The site on this bacterial rhodanese-related sulfurtransferase posed a familiar chemical problem. Its helices, strands and loops mixed charged side chains with a few nonpolar ones, and a binder that pushes water away from a charge must offer something in return. The gains and losses in binding described here, like the structures, came from computation and were never measured.

Target sequence: MLRERIKQMDLDFFAAGGPKIGLDAFLELWKKGEAILLDVRFEEEVELFKVGFGINIPLYKLPENLERLPKDKLIVTFCPEKVRATLAYSYLVSEGFENVKVLSASPSDIIAKVKPGFIKKLKEEKE

Starting nanobody: QVQLVESGGGLVQAGGSLRLSCTASGRTSGIYTMAWFRQAPGKERDRVSAIRWSDGSTWYHDSVKGRFTISRDNAKNTVYLQMNSLKPEDTAVYYCAALRYHPKYDGVLYYYWGQGTQVTVSS

This is the structural model for those sequences.
Amino acid sequence: MLRERIKQMDLDFFAAGGPKIGLDAFLELWKKGEAILLDVRFEEEVELFKVGFGINIPLYKLPENLERLPKDKLIVTFCPEKVRATLAYSYLVSEGFENVKVLSASPSDIIAKVKPGFIKKLKEEKE
Amino acid sequence: QVQLVESGGGLVQAGGSLRLSCTASGRTSGIYTMAWFRQAPGKERDRVSAIRWSDGSTWYHDSVKGRFTISRDNAKNTVYLQMNSLKPEDTAVYYCAALRYHPKYDGVLYYYWGQGTQVTVSS
Repeated sequence: MLRERIKQMDLDFFAAGGPKIGLDAFLELWKKGEAILLDVRFEEEVELFKVGFGINIPLYKLPENLERLPKDKLIVTFCPEKVRATLAYSYLVSEGFENVKVLSASPSDIIAKVKPGFIKKLKEEKE
Repeated sequence: QVQLVESGGGLVQAGGSLRLSCTASGRTSGIYTMAWFRQAPGKERDRVSAIRWSDGSTWYHDSVKGRFTISRDNAKNTVYLQMNSLKPEDTAVYYCAALRYHPKYDGVLYYYWGQGTQVTVSS
């Protein structure tokens, strides 16, 4: 799985965005129930700042917690600087997850997007 | 839009067999994988088997290995699930699913779903 994925990572693959997905695209899919965020930060980081949109599984605990991940949705991995999220992406691909992306947004990008207007619209959609 | 039409569900005794069929129609270009999922009452939907559309490589959940066989007929855009040695634990609604490339977001995949077909295995 990972070996075959890497062989596909040519210039065309990266020119089309590679393993990354932007915040707006993620949010659109998440609103439809088609994607979740996998936050691979430590619990101590989440205690201070919760991101939401899915589930938190610290990277080092991911191998023992794969059953908690939906198999029918896009898994979007997240951490502040992408290193842990990229490792999580690679690991999930090696375990047979076909539909995985890395969020190309920082925590500050998420904060700027999740404002009262966004929250009100979510409540009105009730989905 | 891709449409999925399922058939073959029903009631069967333990140890029996069923064959599920799923035909894809409409916009079938861009299908990456065809899969069968199942959902028992009170459980989450889980993937049972999958077949890569391009090369026919297969995947099976450990709970069905050796009993279930997924296959395809490319000429008919049809995938089959042959279910042998059925157990009461296999009772669920079985969904055909097509994993295809998203029309808007490059490199993103998403599932289209059939309506589901009930499989009931009595002891």

Residues are numbered sequentially along each chain, without an antibody numbering scheme. Each mutant was made from, and compared with, the best design so far, called the incumbent.

In the starting model, the binder's T33, R47 and R52 converged on the target's E98. In CDR3, K104 and Y105 met the target helix carrying A25, E28 and L29, while the backbone of G107 and L109 hydrogen-bonded to the target's K101 and N99. The binder's F37, Y111 and W113 gathered around the target's D72.

## Mutant 1: T33H and Y105L

T33H with Y105L came out behind in the prediction. T33, in CDR1, had hydrogen-bonded to the target's E98, while Y105 had rested on the target's A25, E28 and L29 and hydrogen-bonded to E28. Histidine is bulkier than threonine, and leucine lacks tyrosine's ring and hydroxyl. The mutant could not be placed reliably, and either edit might have been responsible.

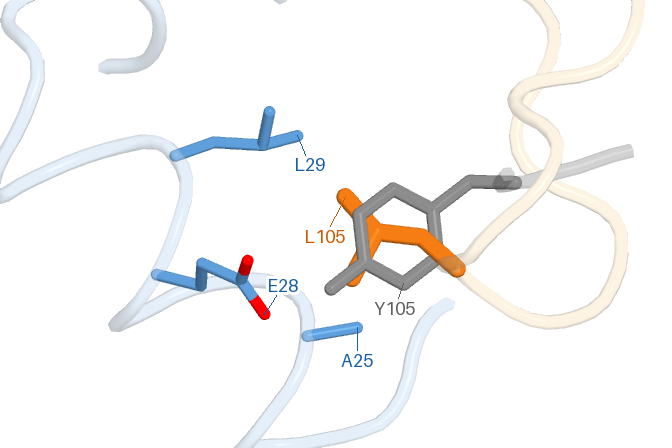
Y105L beside the target's A25, E28 and L29, with the old side chain gray, the new one orange and target residues blue. The close-ups each come from a single predicted structure, whose polar contacts are dashed; the text goes by what most predictions agree on, which may be fewer bonds.

## Mutant 2: R52V

The CDR2 edit R52V was predicted to be harmful. Arginine had formed a salt bridge with the target's E98, which a short, uncharged valine cannot do. No dependable binding geometry emerged, suggesting that the starting design relied on that charge pair.

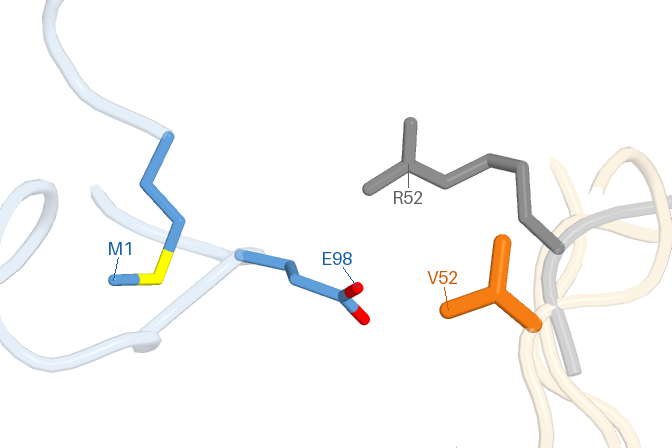
R52V with the target's M1 and E98.

## Mutant 3: L99D, G107S and L109Y

Together, the CDR3 edits L99D, G107S and L109Y were expected to hurt. The binder's L99 had only grazed the target's E98 and N99, but aspartate there could have set like charges side by side. The other edits added bulk where the binder's backbone bonded to the target's K101 and N99. With the mutant's placement uncertain, both explanations remained conjecture.

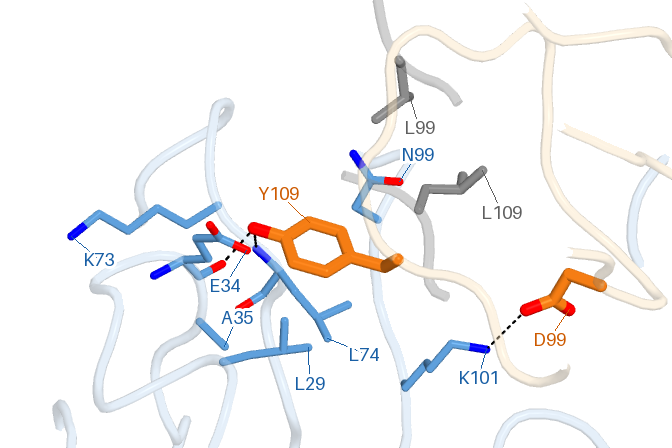
L109Y and L99D amid the target's L29, E34, A35, K73, L74, N99 and K101.

## Mutant 4: Y111R

Y111R, in CDR3, fell behind in the prediction. The tyrosine had lain against the target's D72, so arginine might have seemed a natural partner, yet the model found no convincing complex. A flat ring perhaps suited this loop better than a flexible cation, especially with the target's K71 next door.

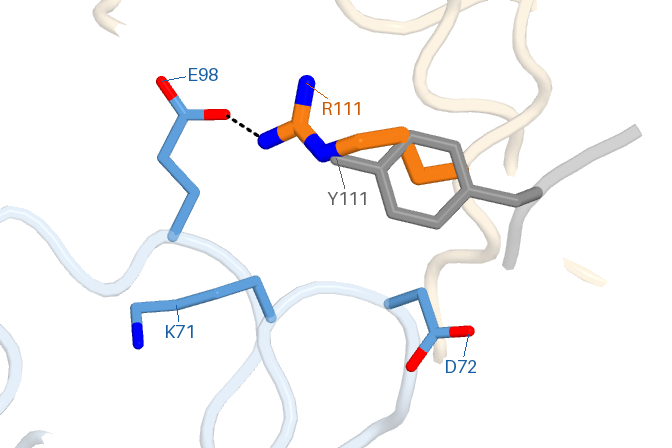
Y111R near the target's K71, D72 and E98.

## Mutant 5: Y105W and D106T

The prediction rated Y105W with D106T as harmful. Tryptophan put a larger ring where tyrosine had fitted against the target helix, and threonine replaced an aspartate that merely brushed the target's A16 and K101. Crowding was plausible, but the binding geometry was unresolved and neither edit was tested alone.

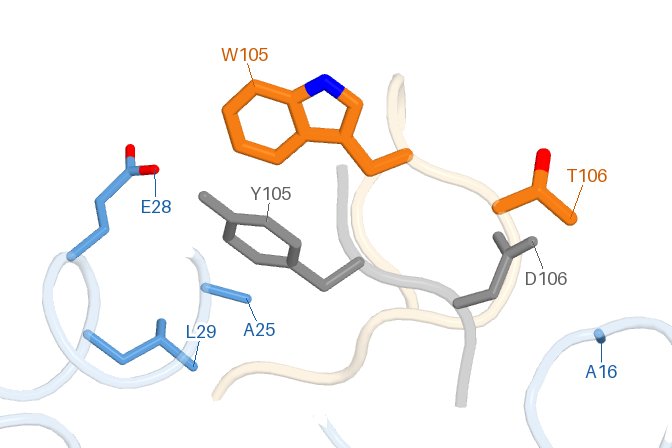
Y105W and D106T, laid onto the earlier design's pose, with the target's A16, A25, E28 and L29.

## Mutant 6: Y110K

Y110K, in CDR3, came out ahead in the prediction. Tyrosine had made only glancing contact with the target's N99, whereas lysine lay against the target's E34 and formed a salt bridge with it. That new charge pair probably drove the gain.

Neighbouring contacts shifted too. The binder's V108 met the target's L74, L109 met the target's E98, and Y111 hydrogen-bonded to the backbone of the target's K71, although Y105 lost its packing against E28. This mutant became the incumbent.

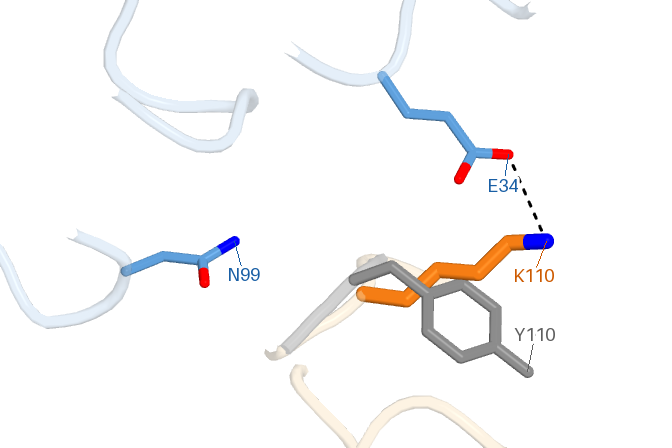
Y110K with the target's E34 and N99.

## Mutant 7: Y111F

Y111F was predicted to be harmless, though no improvement. Phenylalanine still rested on the target's D72 but gave up the hydrogen bond to the K71 backbone. The binder's R47 and L99 also lost contacts with the target's E98. Read alongside Y111R, this suggested that the ring mattered more than its hydroxyl. Tyrosine stayed.

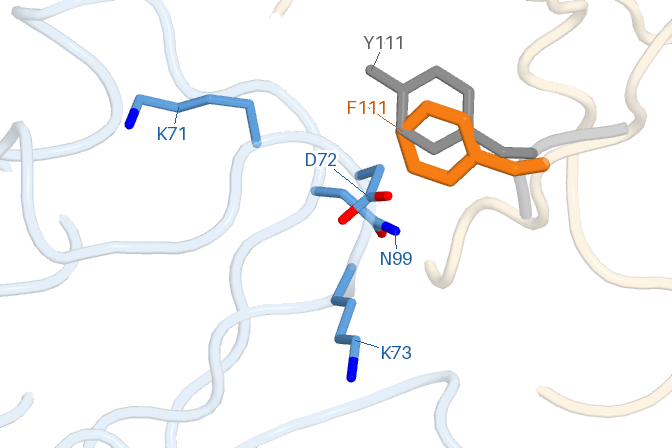
Y111F beside the target's K71, D72, K73 and N99.

## Mutant 8: D106W

D106W was expected neither to help nor to hurt. Aspartate had scarcely reached the target's K101, while tryptophan settled against the target's F13 and A16. The contacts did not explain why this added nonpolar packing brought no gain, and the edit was dropped.

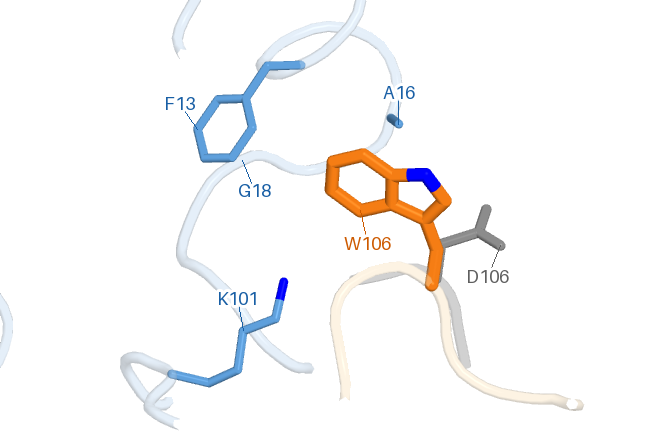
D106W with the target's F13, A16, G18 and K101.

## Mutant 9: Y105I and L109S

Y105I with L109S came out far behind in the prediction. Isoleucine could not supply tyrosine's hydrogen bond to the target's E28, and serine removed most of a side chain that had leaned on the target's E98 and N99. Trimming both may have left CDR3 too little support, as no trustworthy pose was found.

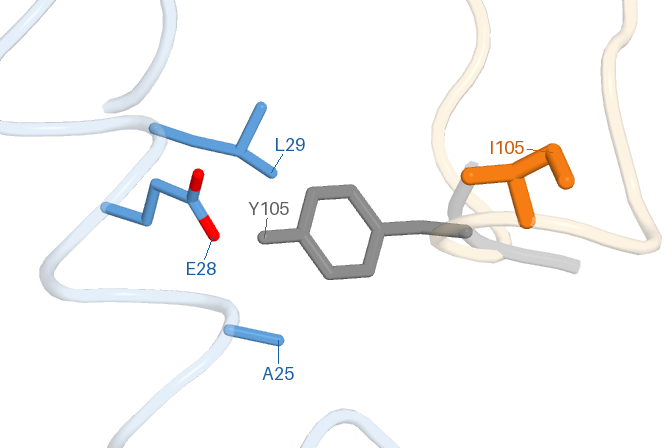
Y105I, laid onto the earlier design's pose, beside the target's A25, E28 and L29.

## Mutant 10: Y105A, K110N and Y111K

Y105A, K110N and Y111K together were predicted to be very harmful. They removed the ring on the target's A25 and L29, the charge paired with its E34, and the ring on its D72. The model could not position this mutant with confidence, and the blame could not be apportioned.

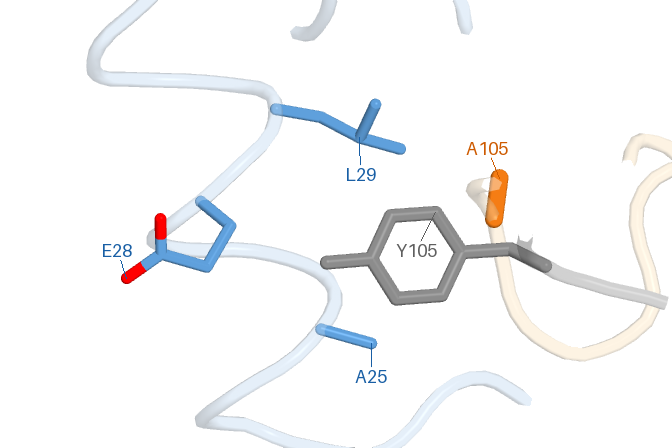
Y105A with the target's A25, E28 and L29.

## Mutant 11: Y105T and K110R

Y105T with K110R was expected to hurt badly. Arginine preserved the positive charge that had faced the target's E34, whereas threonine offered much less surface than tyrosine to the target's A25 and L29. Threonine was therefore the likelier culprit, though no reliable structure supported that reading.

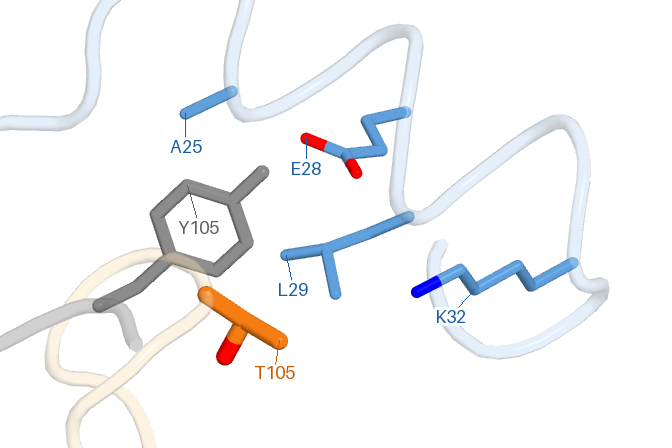
Y105T, laid onto the earlier design's pose, near the target's A25, E28, L29 and K32.

## Mutant 12: Y105I and L109R

Y105I with L109R came out level in the prediction. Isoleucine covered the target's A25 and L29 without bonding to E28. Arginine kept the backbone hydrogen bond to the target's N99 but lost leucine's packing. Nearby, the binder's G107 bonded to the target's K101, and V108 shifted from the target's L74 and K101 to I21.

Only position 109 distinguished this design from mutant 9, so alongside I105, arginine served much better than serine, perhaps through its longer side chain. The incumbent was unchanged.

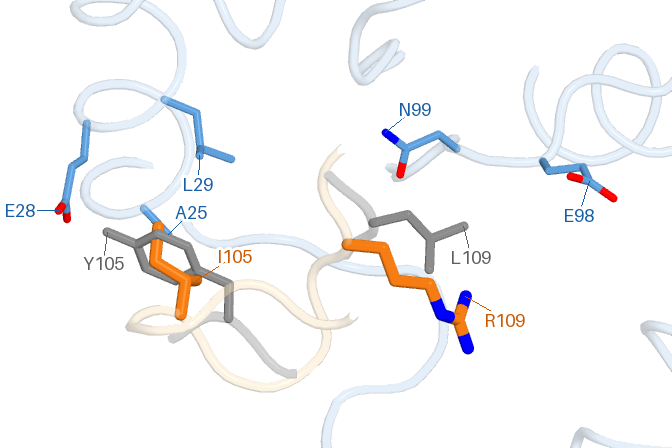
Y105I and L109R with the target's A25, E28, L29, E98 and N99.

## Mutant 13: T33S, Y105F and V108I

The combination of T33S, Y105F and V108I was predicted to be helpful. Serine kept threonine's hydrogen bond to the target's E98 with less bulk. Phenylalanine lost the hydrogen bond to the target's E28 but lay across A25, E28 and L29. Isoleucine retained valine's contact with the target's K101 and exchanged L74 for I21.

The binder's G107 also bonded to the target's K101 and D106 met its A16, while L109 lost its packing and Y111 its hydrogen bond. A better nonpolar fit may have outweighed these losses, but no edit could be credited alone. All three entered the incumbent.

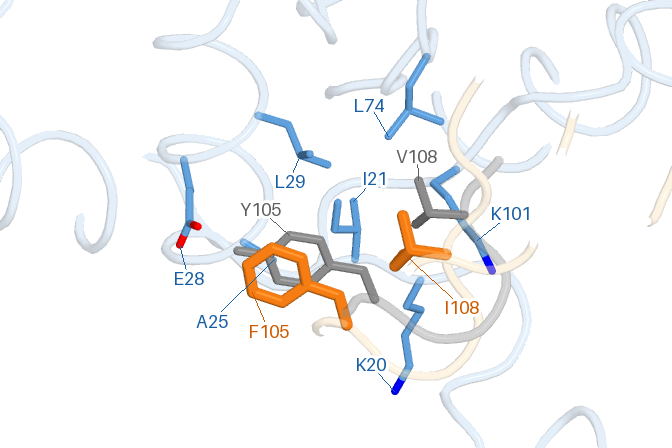
V108I and Y105F among the target's K20, I21, A25, E28, L29, L74 and K101.

## Mutant 14: R52P and S54K

R52P with S54K, both in CDR2, was expected to help. By now R52 had left the target's E98 and only skimmed its E4 and Q8, so unlike in mutant 2, there was no salt bridge to lose. Proline made slight contact with E98, and neither serine nor lysine at 54 held the target steadily.

The binder's Y32 traded packing on E98 for a hydrogen bond to the target's R5. The benefit may have been indirect, through loop shape or overall charge. Both edits were kept.

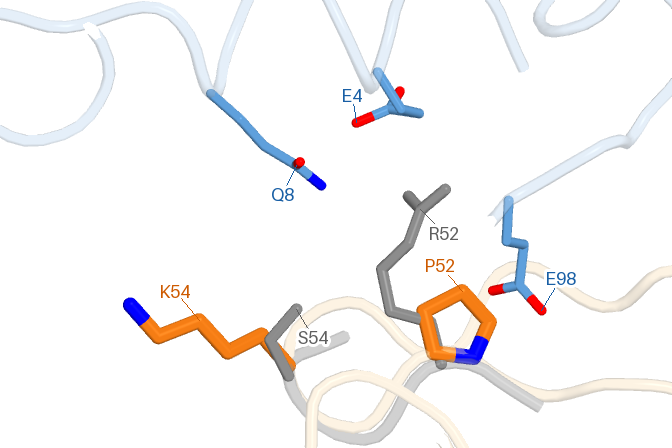
R52P and S54K with the target's E4, Q8 and E98.

## Mutant 15: R100A and K110R

R100A with K110R finished ahead in the prediction. Neither arginine nor alanine at binder position 100 engaged the target consistently. R110 preserved the salt bridge to the target's E34 but lost lysine's packing there, so the contacts left the gain unexplained. Both edits were kept, and arginine's success here strengthened the case against threonine in mutant 11.

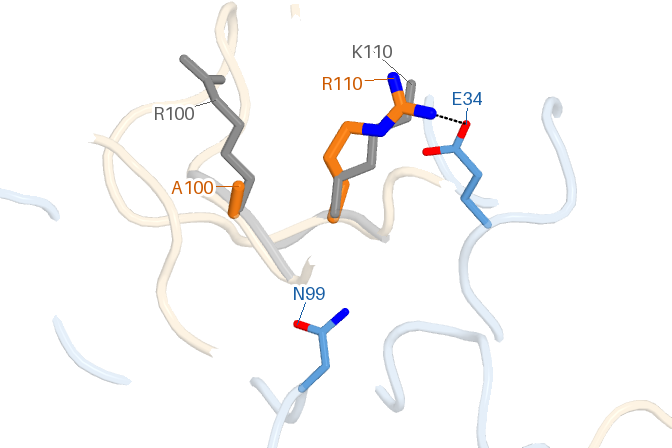
K110R and R100A with the target's E34 and N99.

## What the predictions favored

Mutant 15 was the best design overall, carrying T33S, R52P, S54K, R100A, Y105F, V108I and Y110R. It came out far ahead of the start in the prediction, with a confidently modelled interface.

Final nanobody: QVQLVESGGGLVQAGGSLRLSCTASGRTSGIYSMAWFRQAPGKERDRVSAIPWKDGSTWYHDSVKGRFTISRDNAKNTVYLQMNSLKPEDTAVYYCAALAYHPKFDGILRYYWGQGTQVTVSS

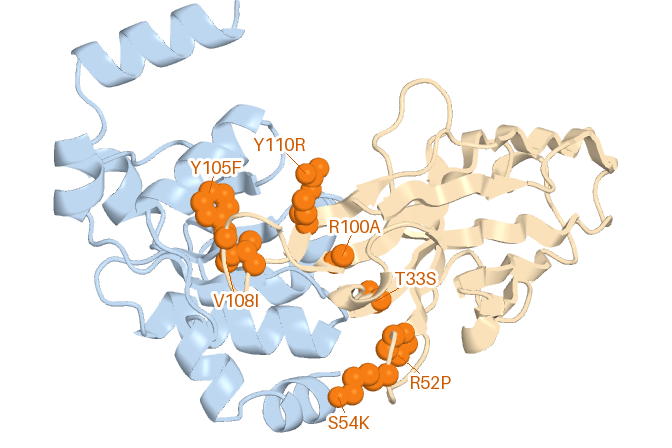
The final complex, with the target pale blue, the binder pale orange and side chains that differ from the start as orange spheres.

The predictions favored a binder that answered the target's acidic residues: lysine or arginine at 110 for E34, K104 for E28, R45 for D72, and R47 with a small hydroxyl side chain at 33 for E98. Of the edits behind these pairings, only Y110K was tested alone.

Between the charges, they favored phenylalanine at binder position 105 against the target helix, isoleucine at 108 against the target's I21 and K101, and an aromatic ring at 111, joining F37 and W113 around the target's D72. The backbone at 107 and 109 held on to the target's K101 and N99.

The changes to avoid were a positive charge replacing the ring at 111, removal of R52 while it still paired with the target's E98, and, on the evidence of combined edits only, small side chains at 105 or 109.